# Designing an antibody Fv against a DUF3768 protein

The target was a DUF3768 domain-containing protein from Rhodobacterales.

Target sequence: MSTTLDLDPVKEAALIAAQNDAFRRSILGTTPVADAPQGQFVMTRGVAALGPDAQLELTRRVAAFDGFNADSDPQGWHEMGVIEFNGTTIWFKLDLYDVDYTYGSPEPSDPDQTRRVLTLLLPSEY

Starting Fv sequence: VH: QVQLVQSGAEVKKPGSSVKVSCKASGYTIILFISHWVRQAPGQGLEWMGIIEWFLNILYYNQRFKGRVTITADESTSTAYMELSSLRSEDTAVYYCARKDHPRKGEEYWGQGTLVTVSS VL: DIVMTQTPLSLSVTPGQPASISCRSSQSDNSKKKNSPLHWYLQKPGQSPQLLIYKNEERVSGVPDRFSGSGSGTDFTLKISRVEAEDVGVYYCMQYYNKRKTFGQGTKLEIK

All structures and outcomes here were computed predictions, and none was tested by experiment.

## 1. Heavy E52N and H101S

Put simply, heavy E52N in CDR-H2 and H101S in CDR-H3 (each chain numbered sequentially) were predicted to make the starting Fv stick far more tightly. Glu52 had hydrogen bonded to target Tyr97, whereas Asn52 bonded to the backbone of target Tyr101. Ser101 gave up the histidine's hydrogen bonds to target Lys93, Asp95 and Tyr126, and only grazed Asp95. Removing a negative charge near an acidic target loop may have helped, but neither change was isolated. This candidate became the current lead.

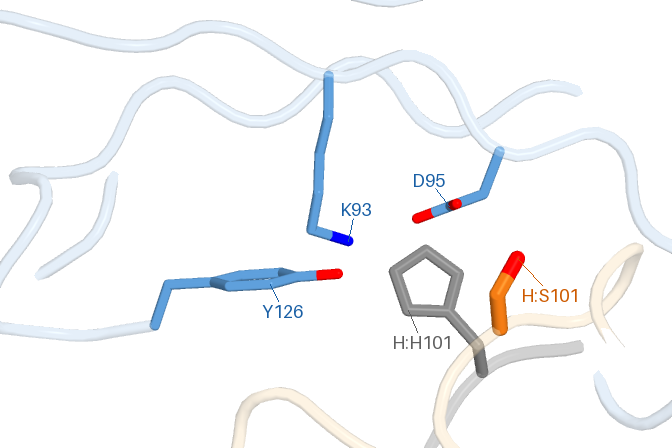
Heavy H101S beside target Lys93, Asp95 and Tyr126, with the old side chain gray, the new one orange and target residues blue. Only one of the repeated predictions is pictured each time, with dashes for its possible hydrogen bonds; the text goes by what most predictions agree on, which may be fewer bonds.

## 2. Heavy L55A and E107R

With heavy L55A in CDR-H2 and E107R in CDR-H3, predicted binding went down sharply. In the current lead, Leu55 rested against target Tyr101 and heavy Glu107 brushed target Tyr103. The candidate could not be placed reliably on the target, so there were no new contacts to interpret. Lost hydrophobic surface or the charge reversal could have been responsible, and both changes were dropped.

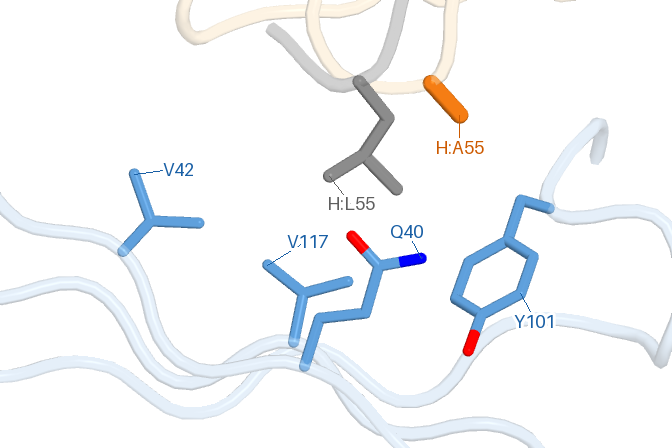
Heavy L55A with target Gln40, Val42, Tyr101 and Val117.

## 3. Heavy P102F

The candidate carrying heavy P102F in CDR-H3 was expected to associate less readily than the current lead. Pro102 had nestled against target Asp95, Leu96 and Tyr97, sharing a main-chain hydrogen bond with target Gly104. Phenylalanine exchanged all this for contact with target Tyr103. Proline's compact, rigid ring probably held the loop in a shape that suited this site, and it stayed.

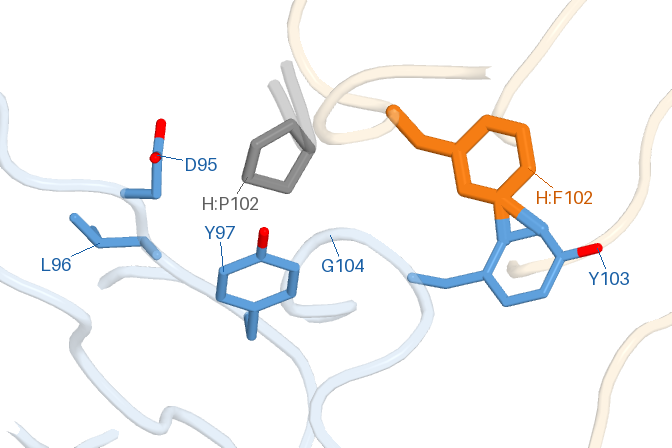
Heavy P102F with target Asp95, Leu96, Tyr97, Tyr103 and Gly104.

## 4. Heavy K99H

Against the current lead, heavy K99H in CDR-H3 was predicted to give a better binder. Both side chains lay against target Tyr103, though a histidine ring may have suited that aromatic neighbor better than a flexible lysine. Elsewhere, light Lys34 gained contact with target Leu5 and a backbone hydrogen bond to target Gln113, so the benefit may have been partly indirect. The change was carried forward.

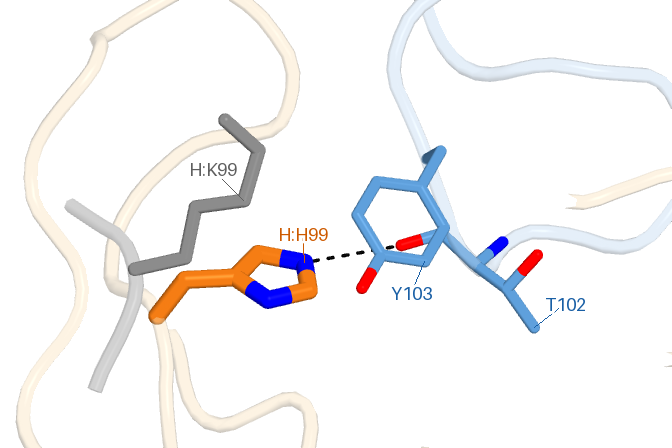
Heavy K99H beside target Thr102 and Tyr103.

## 5. Heavy H35Y

Heavy H35Y in CDR-H1 likely disfavored complex formation, according to the prediction. Histidine and tyrosine alike only skimmed target Tyr103, so the local contacts explained little. Some contacts formed elsewhere, but light Lys34 no longer lay against target Leu5, Pro106 and Glu107. The larger ring may have disturbed how the two chains sat on the target, and His35 was retained.

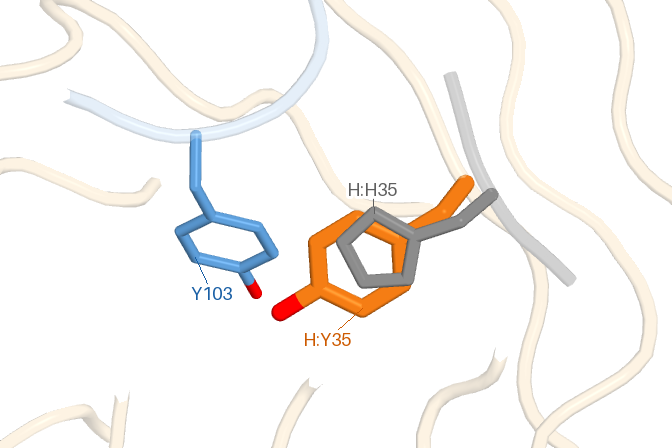
Heavy H35Y beside target Tyr103.

## 6. Heavy W53V and light K34G

In short, heavy W53V in CDR-H2 with light K34G in CDR-L1 made the modelled Fv hold the target less tightly. Neither residue at heavy position 53 made lasting contact. Light Lys34, however, had touched target Leu5 and Pro106, formed a salt bridge with target Glu107 and bonded through its backbone to target Gln113. Glycine kept none of this. That loss was a plausible cause, although Trp53 might have supported its own loop. Neither change was kept.

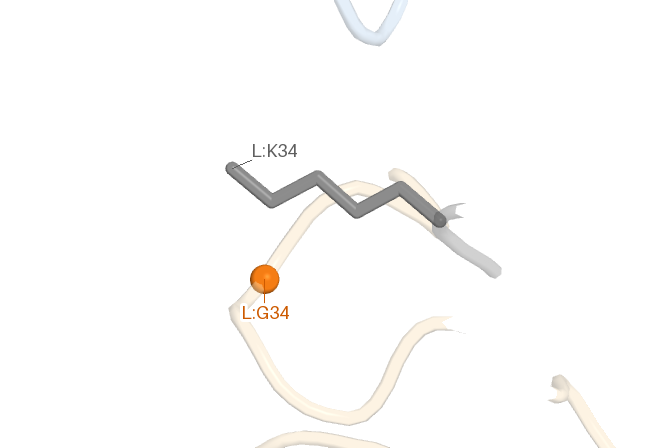
Light K34G, with the old binder laid onto the new pose and no target residue near enough to draw.

## 7. Heavy L31R and P102F

When heavy L31R in CDR-H1 was paired with P102F in CDR-H3, computed binding went down. Arg31 preserved the leucine's contact with target Tyr126 and added a hydrogen bond to its backbone. Phe102 touched only target Asp95, losing the proline's hold on Leu96, Tyr97 and Gly104. Since P102F had also been unfavorable alone, it probably contributed here. The current lead stood.

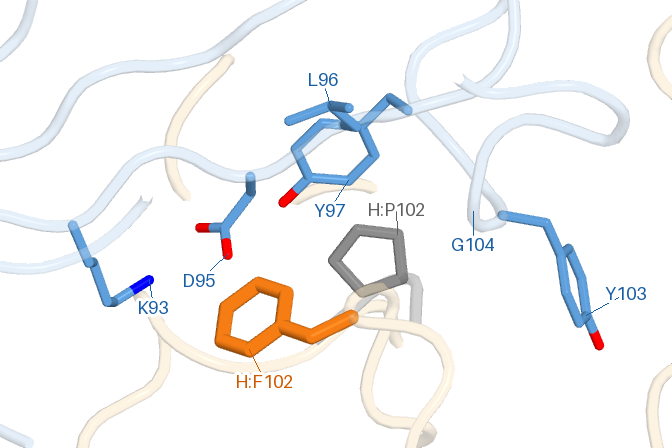
Heavy P102F with target Lys93, Asp95, Leu96, Tyr97, Tyr103 and Gly104.

## 8. Heavy I33T and Y59H

An Fv bearing heavy I33T in CDR-H1 and Y59H in CDR-H2 was predicted to associate far less readily than the current lead. Ile33 had fitted against target Tyr97 and Thr102, while Tyr59 covered target Asp100 and Thr102 and hydrogen bonded to the Asp100 backbone. Thr33 scarcely reached Thr102, and His59 only brushed Asp100 and Thr102. Together, the smaller, more polar residues apparently loosened the fit around this target loop. Both were discarded.

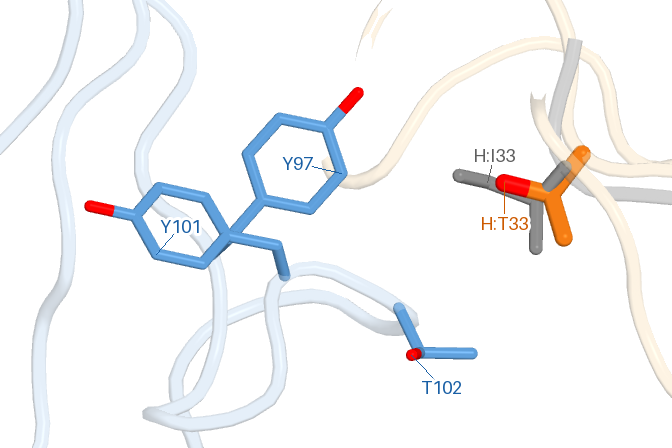
Heavy I33T with target Tyr97, Tyr101 and Thr102.

## 9. Heavy I33F

Compared with the current lead, heavy I33F was predicted to leave a much poorer binder. Phenylalanine kept the contacts with target Tyr97 and Thr102 and added Tyr101. However, heavy Asn52 lost its bond to the target Tyr101 backbone, and heavy Ile50 and Leu55 parted from target Thr102 and Gln40, respectively. Despite other new contacts, the bulky ring seemed to crowd neighboring CDR-H2, and Ile33 remained.

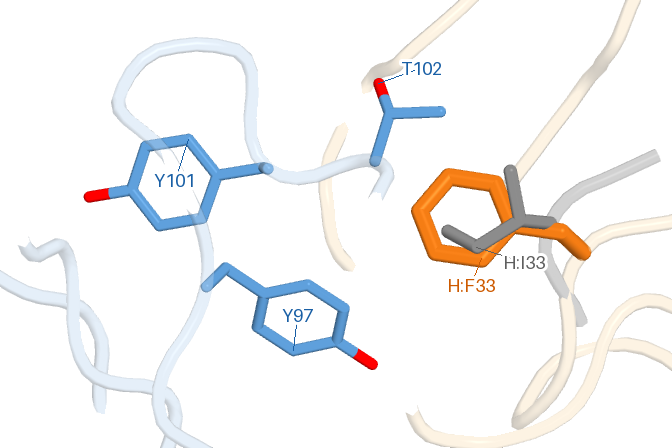
Heavy I33F with target Tyr97, Tyr101 and Thr102.

## 10. Heavy I30P and L55Y

Heavy I30P in CDR-H1 with L55Y in CDR-H2 was expected to strongly disfavor complex formation. Position 30 had no persistent target contact before or after. Tyr55 kept the leucine's contacts with target Gln40 and Tyr101 and added a hydrogen bond to Gln40. Meanwhile, heavy Ile57 left target Tyr101, heavy Tyr59 lost its bond to target Asp100, and heavy Glu74 lost its salt bridge with target Arg45. Either tyrosine's bulk or proline's backbone constraint could have caused this, and neither was adopted.

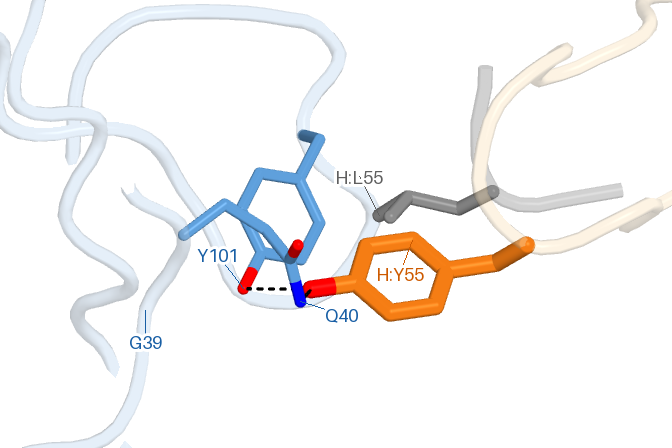
Heavy L55Y with target Gly39, Gln40 and Tyr101, the old binder laid onto the new pose.

## 11. Heavy R103F and light K33Q

Put plainly, heavy R103F in CDR-H3 and light K33Q in CDR-L1 were predicted to make the Fv stick far less tightly. Arg103 had lain against target Trp77 and formed a salt bridge with target Glu79, whereas phenylalanine found no stable partner. Light Lys33 had leaned on target Gln113, but glutamine only grazed Gln113 and Pro106. Neighboring light Lys34 also lost target Leu5 and Pro106. With losses on both chains, the cause was unclear, and the pair was dropped.

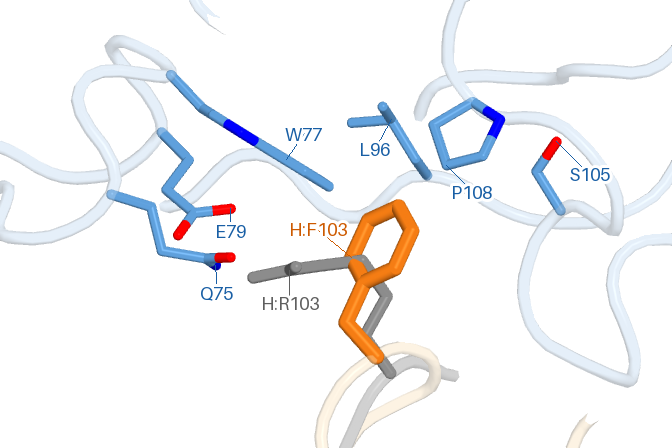
Heavy R103F with target Gln75, Trp77, Glu79, Leu96, Ser105 and Pro108.

## 12. Heavy R103S

With heavy R103S, predicted binding stayed roughly where it was. Serine also gave up the contacts with target Trp77 and Glu79, so these apparently contributed little overall, as often happens when a salt bridge competes with water. The preceding candidate's decline therefore more likely came from introducing phenylalanine, from light K33Q, or from both. The current lead kept Arg103.

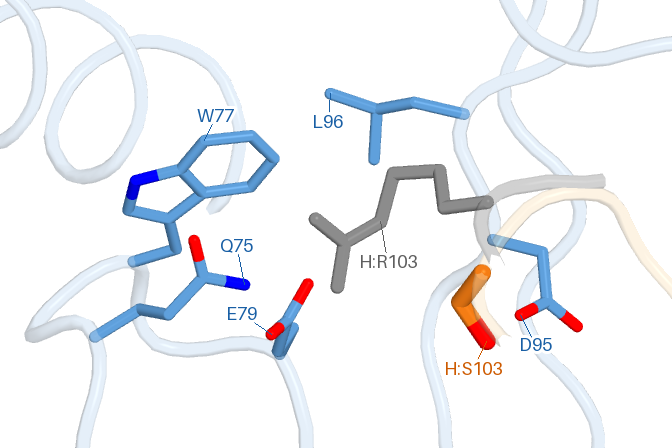
Heavy R103S with target Gln75, Trp77, Glu79, Asp95 and Leu96.

## 13. Heavy F54L and light K33R

The candidate with heavy F54L in CDR-H2 and light K33R in CDR-L1 was modelled as associating more readily than the current lead. Leu54 met target Val42 as phenylalanine had, and Arg33 met target Gln113 as lysine had. The changes conserved hydrophobicity and positive charge, respectively, but the contacts did not reveal which helped or why. Both were carried forward.

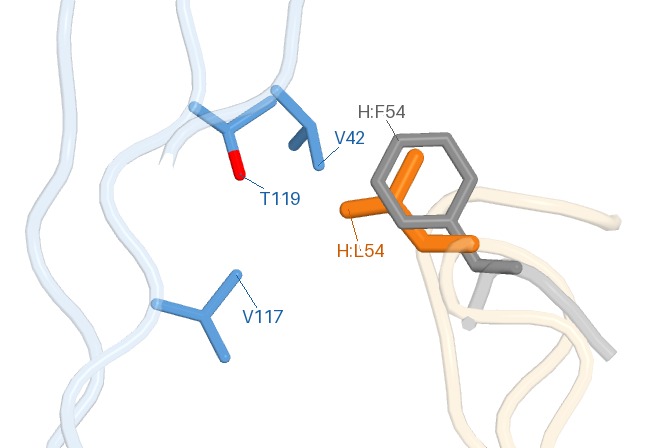
Heavy F54L with target Val42, Val117 and Thr119.

## 14. Heavy L31H and light K101F

Against the current lead, heavy L31H in CDR-H1 with light K101F in CDR-L3 was predicted to yield a poorer binder. His31 lost the leucine's contacts with target Glu125 and Tyr126. Light Phe101 touched target Thr102 and Tyr103 but could not reproduce the lysine's hydrogen bond to Tyr103. The Fv also shifted on the target, trading other hydrogen bonds, which made the effects hard to separate. Neither change was kept.

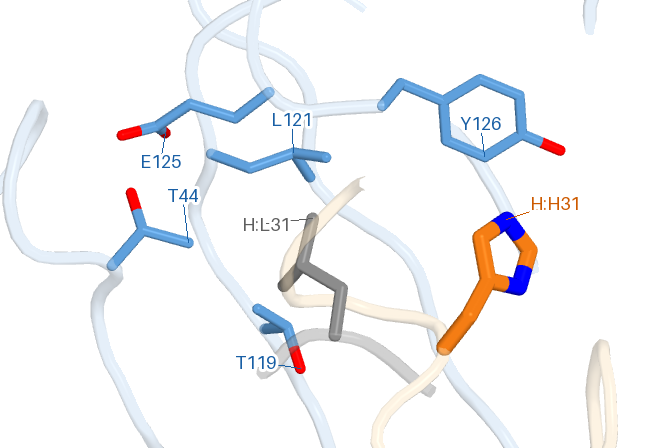
Heavy L31H with target Thr44, Thr119, Leu121, Glu125 and Tyr126.

## 15. Heavy L54W and light K101L

By prediction, heavy L54W in CDR-H2 with light K101L in CDR-L3 greatly disfavored complex formation. Trp54 spread beyond target Val42 onto Met43 and Thr44, while light Leu101 stayed against target Tyr103 without the lysine's hydrogen bond. Heavy Thr28 and Leu31 lost target Glu125, and light Arg33 lost target Gln113. Tryptophan's bulk, the missing bond, or both may have outweighed the added contacts. The current lead stood.

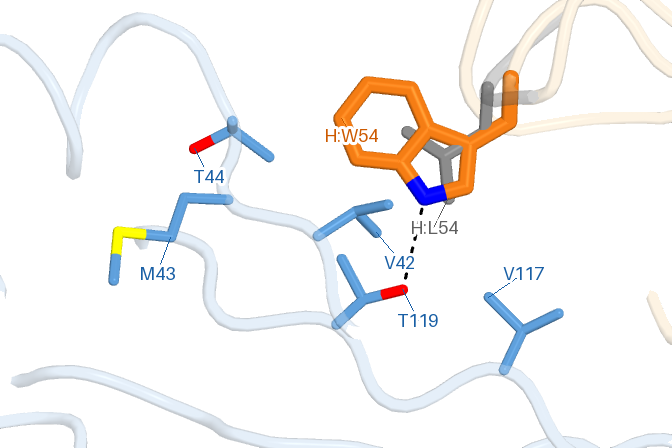
Heavy L54W with target Val42, Met43, Thr44, Val117 and Thr119.

## 16. Heavy L31H

Put simply, heavy L31H alone was predicted to make the Fv stick less tightly. Histidine again lost the contacts with target Glu125 and Tyr126. Heavy Ile50 also left target Tyr103, and heavy His99 lost its bond to the target Thr102 backbone. Leucine's nonpolar side chain probably fitted the end of the target chain better, and its removal could have accounted for the decline in candidate 14. Leu31 stayed.

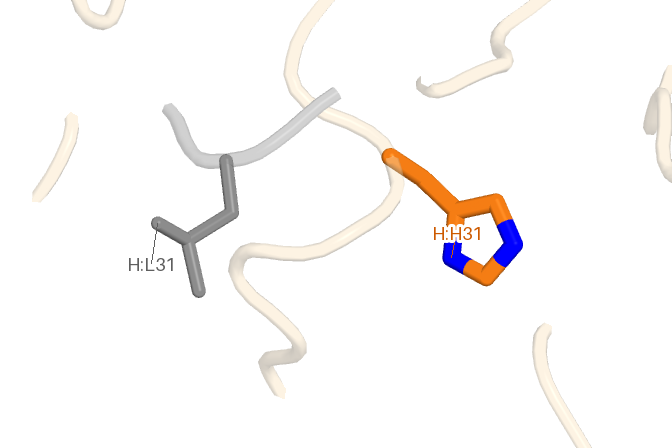
Heavy L31H, with the old binder laid onto the new pose and no target residue near enough to draw.

## The final design and what the target favored

Candidate 13 was the best overall, carrying heavy E52N, F54L, K99H and H101S with light K33R. It was predicted to bind far better than the start, through a confidently modelled interface.

Final Fv sequence: VH: QVQLVQSGAEVKKPGSSVKVSCKASGYTIILFISHWVRQAPGQGLEWMGIINWLLNILYYNQRFKGRVTITADESTSTAYMELSSLRSEDTAVYYCARHDSPRKGEEYWGQGTLVTVSS VL: DIVMTQTPLSLSVTPGQPASISCRSSQSDNSKRKNSPLHWYLQKPGQSPQLLIYKNEERVSGVPDRFSGSGSGTDFTLKISRVEAEDVGVYYCMQYYNKRKTFGQGTKLEIK

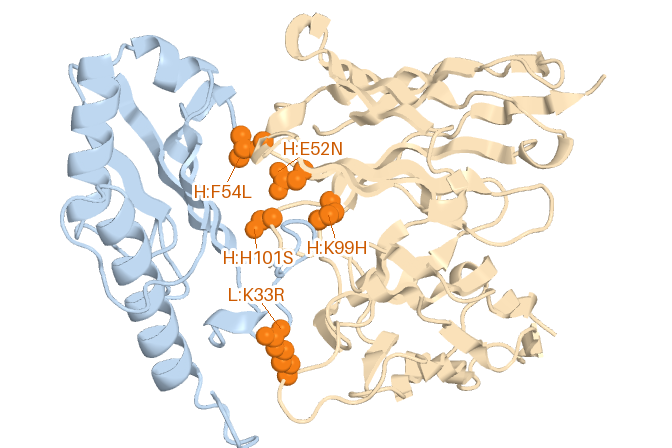
The whole final complex, with the target pale blue, the binder pale orange and side chains that differ from the start as orange spheres.

The predictions favored a close fit around target Asp95 to Gly104. Heavy Ile33, Ile50, Leu55, Ile57 and Pro102 supplied compact nonpolar surfaces there, while heavy Asn52, Tyr59 and His99 hydrogen bonded to the target backbone. Light Tyr96 added bonds to target Asp100 and Thr102, and light Lys101 to target Tyr103.

Around this core, the favored design placed heavy Leu31 against target Glu125 and Tyr126, heavy Leu54 against target Val42, and long, positive side chains at light positions 33 and 34, near target Gln113 and Glu107. It accepted a small serine at heavy position 101. Single changes supported the choices at heavy positions 31, 33, 35, 99 and 102, and showed that serine could replace heavy Arg103. The other preferences rested on paired changes or contacts alone.

The predictions argued against phenylalanine at heavy 33 or 102, tyrosine at heavy 35 and histidine at heavy 31. More tentatively, they argued against resizing heavy Leu55 or removing light Lys34 or Lys101. Overall, they favored preserving the fit of neighboring loops over gaining contacts with larger rings.